Substitutions in a nanobody against a Ralstonia pickettii cell wall hydrolase

A phenylalanine sits in a loop of the cell wall hydrolase from Ralstonia pickettii, at a site where greasy helix side chains adjoin two lysines and an arginine. This site is the target for a nanobody. Every structure and binding outcome here is a computed prediction, not a laboratory measurement.

Target sequence: MVLTTALLCMALNVYHEGRGEPTAGQVAIALTTMNRARHDSGKVCEVVMAEKQFSWTNRLVARRKDGWEIQHGAMPRDQKAWRKARVIATLALKGMLGDFTRGATHYHAKSVSPAWSKKMPRTFAYGNHVFYRHV

Starting nanobody: QVQLQESGGGLVQAGGSLRLSCAASGSDIDQFGMGWYRQAPGKEREFVAGIDDDGDATYADSVKGRFTISRDNDTVYLQMNSLKPEDTAVYYCAAGFPIGRGWELVASYWGQGTQVTVSS

Co-folded model of the target and the binder:
């Protein structure tokens, strides 16, 4: 499948990064993506697909002339989670989610401690993730 | 777009019961949590009870054991038993994404409210 829309890019990111998270964590992932895109929907796919930013993209996504090609392994299999991810993505792109993450631009799983996290203000924590803002 | 309409409010004597209903319309309403909030005169709006998209209910401490929230697709209900004068308020239905234990909603939609008055 070739991703050509901000909606599909955002929804796939929420789906893969937010699976198993409570709703607030899934919304926070969408908000973090919008904050990194500086609320420009035209930059959402670039932000999502940036090399090494989101682990689900590292082996399963390839740049094409007209978008990003995703491999079969990145296709959503959990239809309930996929519908929820699309709803969250739609609301994020419409600017209808209040930013409770306090402008977060980075996050990591609680089970890891990336070196960059020691240099950034923590803004929010929920579910299995901790969120940070660029200074 | 989500639209919400409350019903079932009214005047009841202390110790009595009421059942509030909230009919929701809109796309993908099954993906939202739905809940009840109330505002008494001169007070801030407070959370009463909520039920998420998985059916998990959460209650404010002041209503635990007396109120029961339930959901049937697009309609949420609040069964209010053993009512006290302190329960007197305008009750609002809301839909959205709950965050935290206080059930603050993001992407929230609100009804117009229904008055509940409990006389002693």
């Amino acid at each position: 499948m070739v991703l050509t829309t901000a909606l599909l890019c955002m929804a796939l990111n929420v789906y893969h990064e937010g699976r198993g998270e409570p709703t607030a964590g899934q919304v926070a992932i969408a908000l973090t993506t919008m904050n990194r895109a500086r609320h420009d929907s035209g930059k959402v796919c670039e932000v999502v697909m940036a090399e090494k930013q989101f682990s689900w993209t590292n082996r399963l996504v390839a740049r094409r002339k007209d978008g990003w090609e995703i491999q079969h392994g990145a296709m959503p299999r959990d239809q309930k989670a996929w519908r929820k991810a699309r709803v969250i993505a739609t609301l994020a792109l419409k600017g209808m989610l209040g930013d409770f993450t306090r402008g977060a631009t980075h996050y990591h799983a609680k089970s890891v401690s990336p070196a960059w996290s020691k240099k950034m203000p923590r803004t929010f924590a929920y579910g299995n993730h901790v969120f940070y803002r660029h200074v | 777009q989500v639209q919400l309409q409350e019903s079932g409010g009214g005047l009841v004597q202390a110790g009595g019961s009421l059942r509030l209903s909230c009919a929701a319309s809109g796309s993908d309403i099954d993906q939202f949590g739905m809940g009840w909030y109330r505002q008494a005169p001169g007070k801030e709006r407070e959370f009463v009870a909520g039920i998420d998209d998985d059916g998990d209910a959460t209650y404010a401490d002041s209503v635990k054991g007396r109120f029961t929230i339930s959901r049937d697709n697009d309609t949420v209900y609040l069964q209010m038993n053993s009512l006290k004068p302190e329960d007197t308020a305008v009750y609002y239905c809301a839909a959205g994404f709950p965050i935290g234990r206080g059930w603050e909603l993001v992407a929230s939609y609100w009804g117009q409210g229904t008055q509940v008055t409990v006389s002693s």

Numbering runs sequentially along each chain, without an antibody scheme. Each round substitutes nanobody residues in the baseline, the best design so far.

Is phenylalanine 32 to tryptophan, with phenylalanine 97 to glutamine, predicted to be neutral for binding? No, it is severely detrimental. In the baseline, Phe32 of CDR1 rests on the target's Val87 and Leu91, while Phe97 of CDR3 covers the target's Thr23, Val27, Ile88, Leu91 and Leu97. The variant has no reliable pose. Either added bulk or polarity on this greasy surface could be responsible.

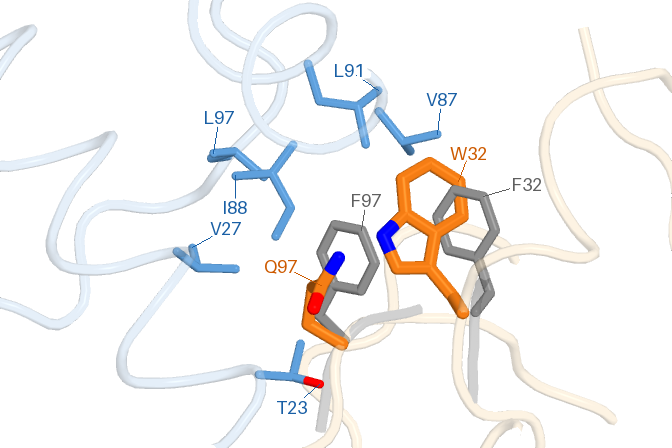
Substitutions at 32 and 97, laid onto the baseline pose near target Val27, Val87 and Leu91, with old side chains gray, new ones orange and target residues blue. Here and below, any dashes link polar atoms that lie close in one sampled model; the description keeps to bonds found in a majority of the models.

Does phenylalanine 32 to glycine reduce predicted affinity? Yes, sharply. Glycine has no side chain to lay against the target's Val87 and Leu91, and no dependable pose emerges. The ring probably supplies packing and may also brace CDR1.

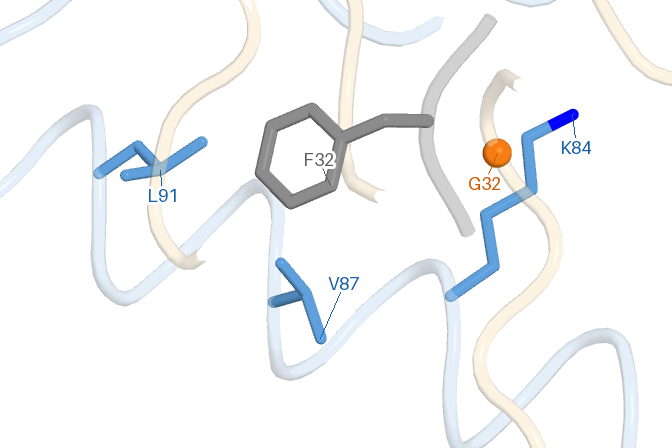
Phenylalanine 32 to glycine near target Lys84, Val87 and Leu91.

What is isoleucine 99 to phenylalanine, with glycine 100 to methionine, likely to do to binding? Likely diminish it greatly. In CDR3, Ile99 lies against the target's Ala24 and Phe100, and Gly100 grazes the target's Tyr126. With both enlarged, the nanobody cannot be placed with confidence. Crowding is plausible, though neither substitution is isolated.

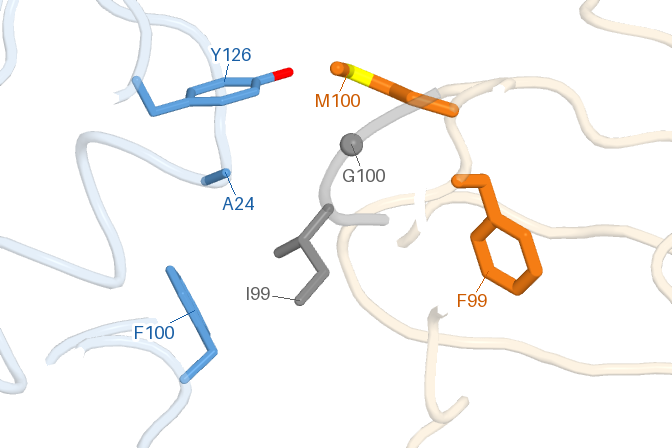
Substitutions at 99 and 100, laid onto the baseline pose near target Ala24, Phe100 and Tyr126.

Is aspartate 54 to asparagine neutral for predicted binding? Yes, roughly, so the baseline stays. Asp54 in CDR2 forms a salt bridge with the target's Lys80, which the uncharged asparagine only brushes. That bridge seems to contribute little, as is common for exposed charge pairs.

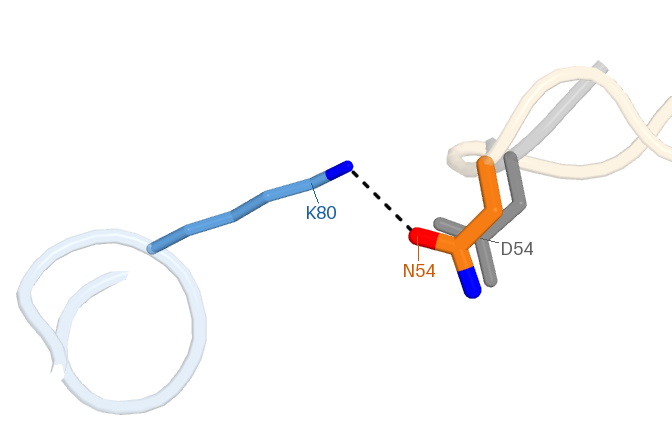
Aspartate 54 to asparagine near target Lys80.

Does isoleucine 99 to leucine, with glycine 100 to serine, lower predicted affinity? Yes, it lowers it. Leu99 keeps the target's Phe100 but loses Ala24, and Ser100 makes no lasting contact. The nanobody's Val106 gains packing on target Leu97. Moving the side chain's branch may spoil the fit, or the loop may need glycine's flexibility.

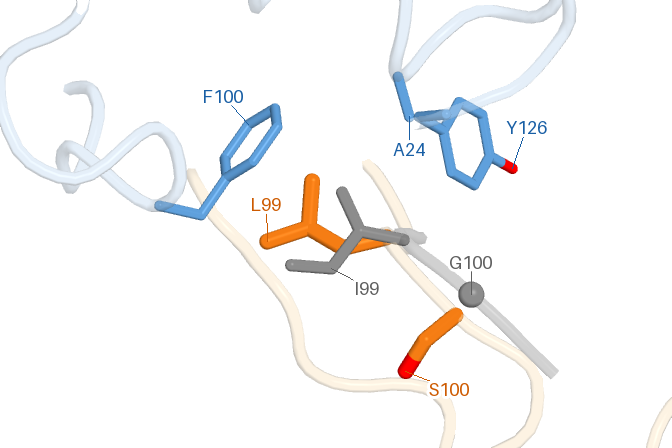
Substitutions at 99 and 100 near target Ala24, Phe100 and Tyr126.

What is aspartate 54 to glutamate likely to do to binding? Likely nothing much, and it is not kept. The longer acid retains the charge but trades the salt bridge for a glancing contact with target Lys80. Again, the bridge looks dispensable.

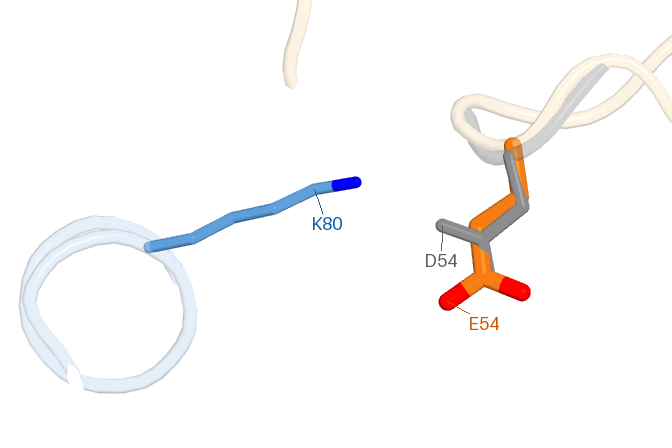
Aspartate 54 to glutamate near target Lys80.

Is phenylalanine 97 to tyrosine a neutral change in the prediction? No, it is highly detrimental. One added hydroxyl leaves no credible pose where the ring had nestled among the target's Val27, Ile88, Leu91 and Leu97. That patch probably offers neither room nor a hydrogen-bond partner for it.

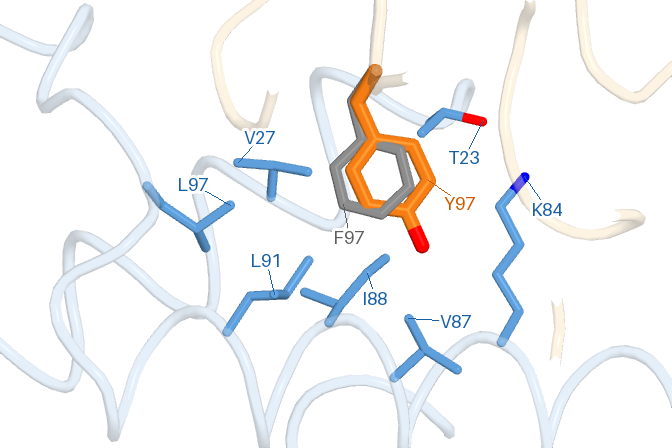
Phenylalanine 97 to tyrosine near target Val27, Ile88, Leu91 and Leu97.

Does alanine 57 to proline, with alanine 107 to glycine, reduce predicted affinity? No, it raises it, and the pair enters the baseline. Position 57 in CDR2 has no persistent target contact either way, and 107 in CDR3 still skims the target's Leu91, Met96 and Leu97. The nanobody's Asp53 gains packing on target Lys84. Contacts explain little here; proline's stiffness or glycine's freedom may help the loops settle.

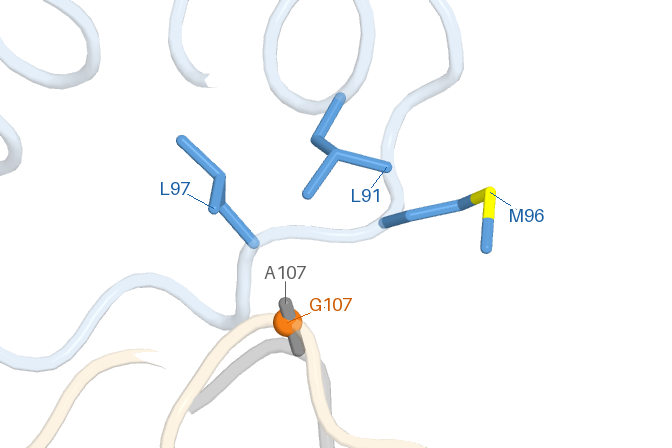
Alanine 107 to glycine near target Leu91, Met96 and Leu97.

What is aspartate 54 to asparagine, with isoleucine 99 to leucine, likely to do to binding? Likely weaken it considerably. Asn54 replaces the salt bridge to target Lys80 with a hydrogen bond, and Leu99 retains target Ala24 and Phe100. Elsewhere, the nanobody's Val106 picks up target Phe100, while its Asp53 and Phe97 lose packing on Lys84 and Val87, respectively. Leucine is the stronger suspect, but asparagine was tolerated alone only on the earlier baseline.

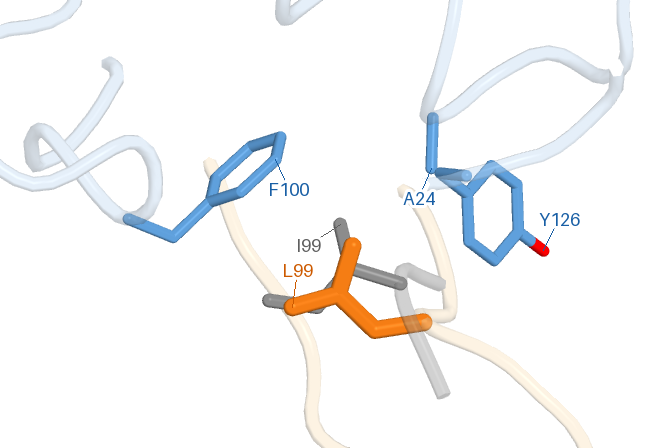
Isoleucine 99 to leucine near target Ala24, Phe100 and Tyr126.

Is proline 98 to isoleucine expected to be neutral for binding? No, it is detrimental. Pro98 lightly touches the target's Thr23 and Ala24, and isoleucine reaches only Ala24. The nanobody's Val106 again meets target Phe100, and its Asp53 stops packing on Lys84. Proline may hold the backbone in shape between the nanobody's Phe97 and Ile99.

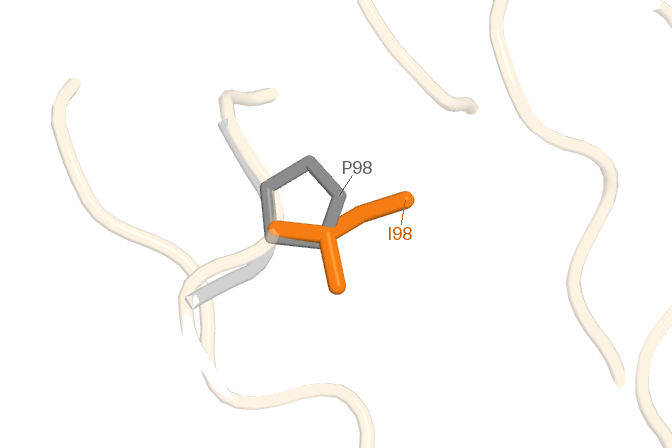
Proline 98 to isoleucine, with no target residue close enough to draw.

Does isoleucine 99 to valine reduce predicted affinity? No, it leaves it about as is, and isoleucine stays. Valine preserves packing on the target's Ala24 and Phe100. Like isoleucine, and unlike leucine, it branches right beside the backbone, which may be the shape this spot prefers.

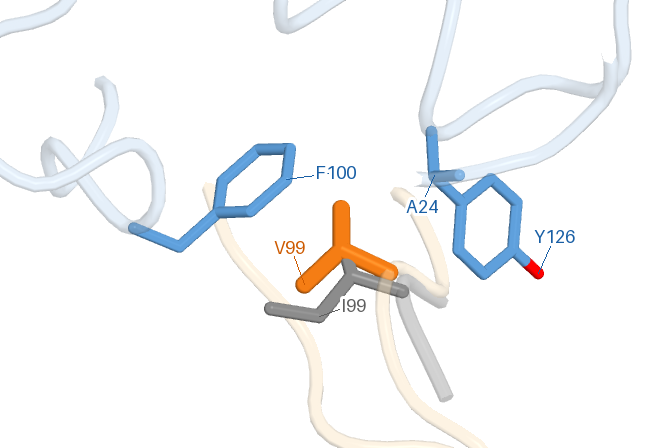
Isoleucine 99 to valine near target Ala24, Phe100 and Tyr126.

What is glutamine 31 to histidine, with tyrosine 109 to leucine, likely to do to binding? Likely diminish it. Gln31 in CDR1 packs on the target's Arg83, Lys84 and Val87 and hydrogen-bonds to the Lys84 backbone; histidine loses Lys84 altogether. Leu109 gives up the tyrosine's contact with target Met96. The pose shifts, drawing the nanobody's Phe32 and Phe97 toward the target's Thr23 and Ala24 and breaking the salt bridges from its Asp30 and Asp54. Either substitution could cause the slide.

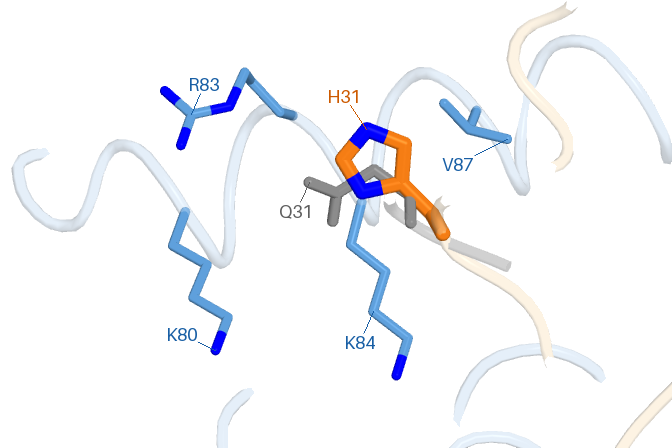
Glutamine 31 to histidine near target Arg83, Lys84 and Val87.

Is glycine 102 to aspartate, with glycine 107 to alanine, neutral for modelled binding? No, it is detrimental. Neither residue at 102 holds a target contact, and Ala107 skims the target's Leu91, Met96 and Leu97 as glycine does. The nanobody's Asp53 and Phe97 lose packing on target Lys84 and Val87, while its Val106 gains target Phe100. This fits a benefit from Gly107, but Asp102 could equally disturb CDR3.

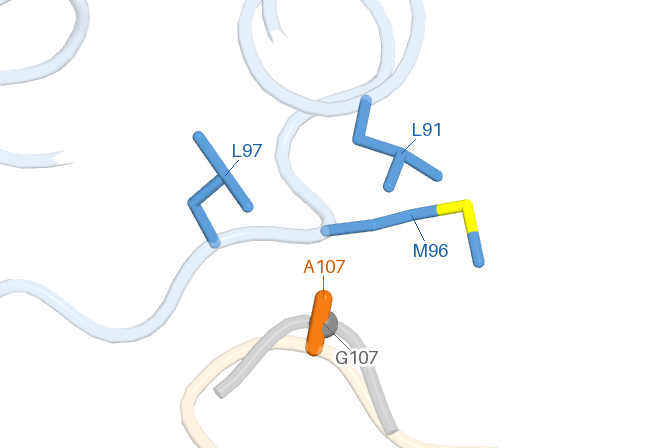
Glycine 107 to alanine near target Leu91, Met96 and Leu97.

Does aspartate 54 to leucine reduce predicted affinity? Yes, steeply. Leucine makes only slight contact with target Lys80, and the nanobody's Asp53 again loses packing on Lys84 as its Val106 meets target Phe100. Asparagine and glutamate gave up the salt bridge harmlessly on the earlier baseline, so the likelier problem is a greasy side chain in charged surroundings.

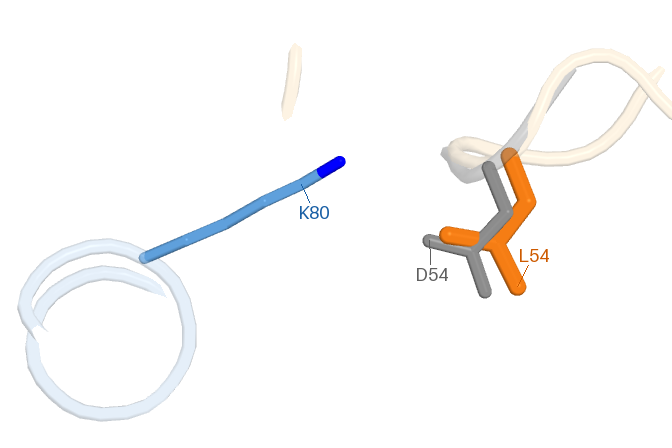
Aspartate 54 to leucine near target Lys80.

What is glutamine 31 to valine likely to do to binding? Likely enhance it, and valine joins the baseline. It forfeits the backbone hydrogen bond but still packs on the target's Arg83, Lys84 and Val87. The nanobody's Phe32 loses target Leu91, and its Asp54 loses the Lys80 bridge, so the contacts alone do not explain the gain. A compact nonpolar group may suit Val87 and the carbon stems of the two basic residues.

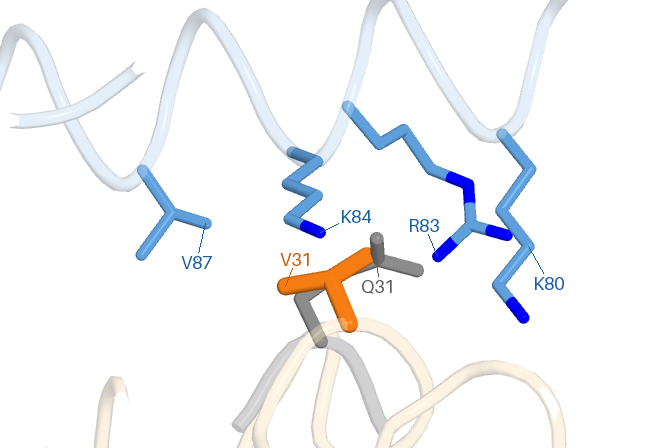
Glutamine 31 to valine near target Arg83, Lys84 and Val87.

Is phenylalanine 32 to serine predicted to be neutral for binding? No, it is very damaging. Although the ring now packs only on target Val87, small, polar serine leaves no trustworthy pose. As with glycine, this suggests the ring does more than its contacts reveal.

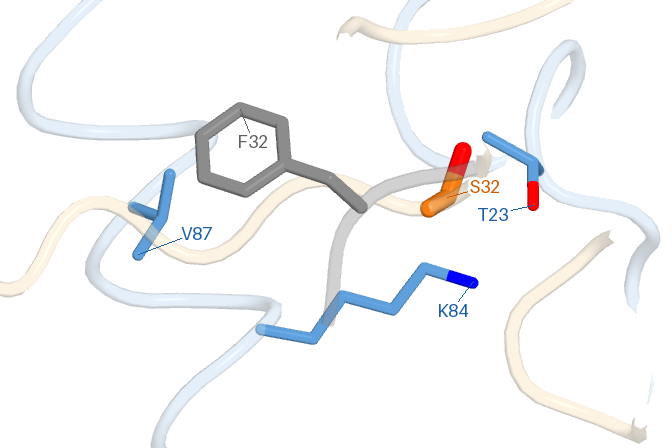
Phenylalanine 32 to serine, laid onto the baseline pose near target Thr23, Lys84 and Val87.

The best design carries Val31, Pro57 and Gly107. It is predicted to bind far better than the start, with moderate confidence in its interface.

Final nanobody: QVQLQESGGGLVQAGGSLRLSCAASGSDIDVFGMGWYRQAPGKEREFVAGIDDDGDPTYADSVKGRFTISRDNDTVYLQMNSLKPEDTAVYYCAAGFPIGRGWELVGSYWGQGTQVTVSS

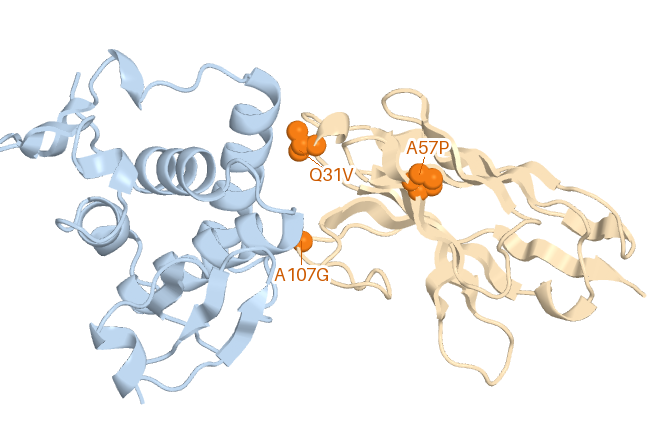
The final complex, with the target pale blue, the nanobody pale orange and side chains that differ from the start as orange spheres.

The predictions favor a nonpolar core: nanobody Phe97 on the target's Thr23, Val27, Val87, Ile88 and Leu91, nanobody Phe32 on Val87, and isoleucine or valine at 99 against the target's Ala24 and Phe100. Valine at 31 suits the target's basic helix, where the nanobody's Asp28 and Asp30 pair with Arg83 and its Asp53 with Lys84, though these acids are never varied. Position 54 appears to need polarity more than charge. The predictions also favor keeping Pro98, and Pro57 with Gly107 as a pair. They argue against a hydroxyl on the ring at 97, a small residue at 32, leucine at 54 and, less certainly, leucine or extra bulk at 99.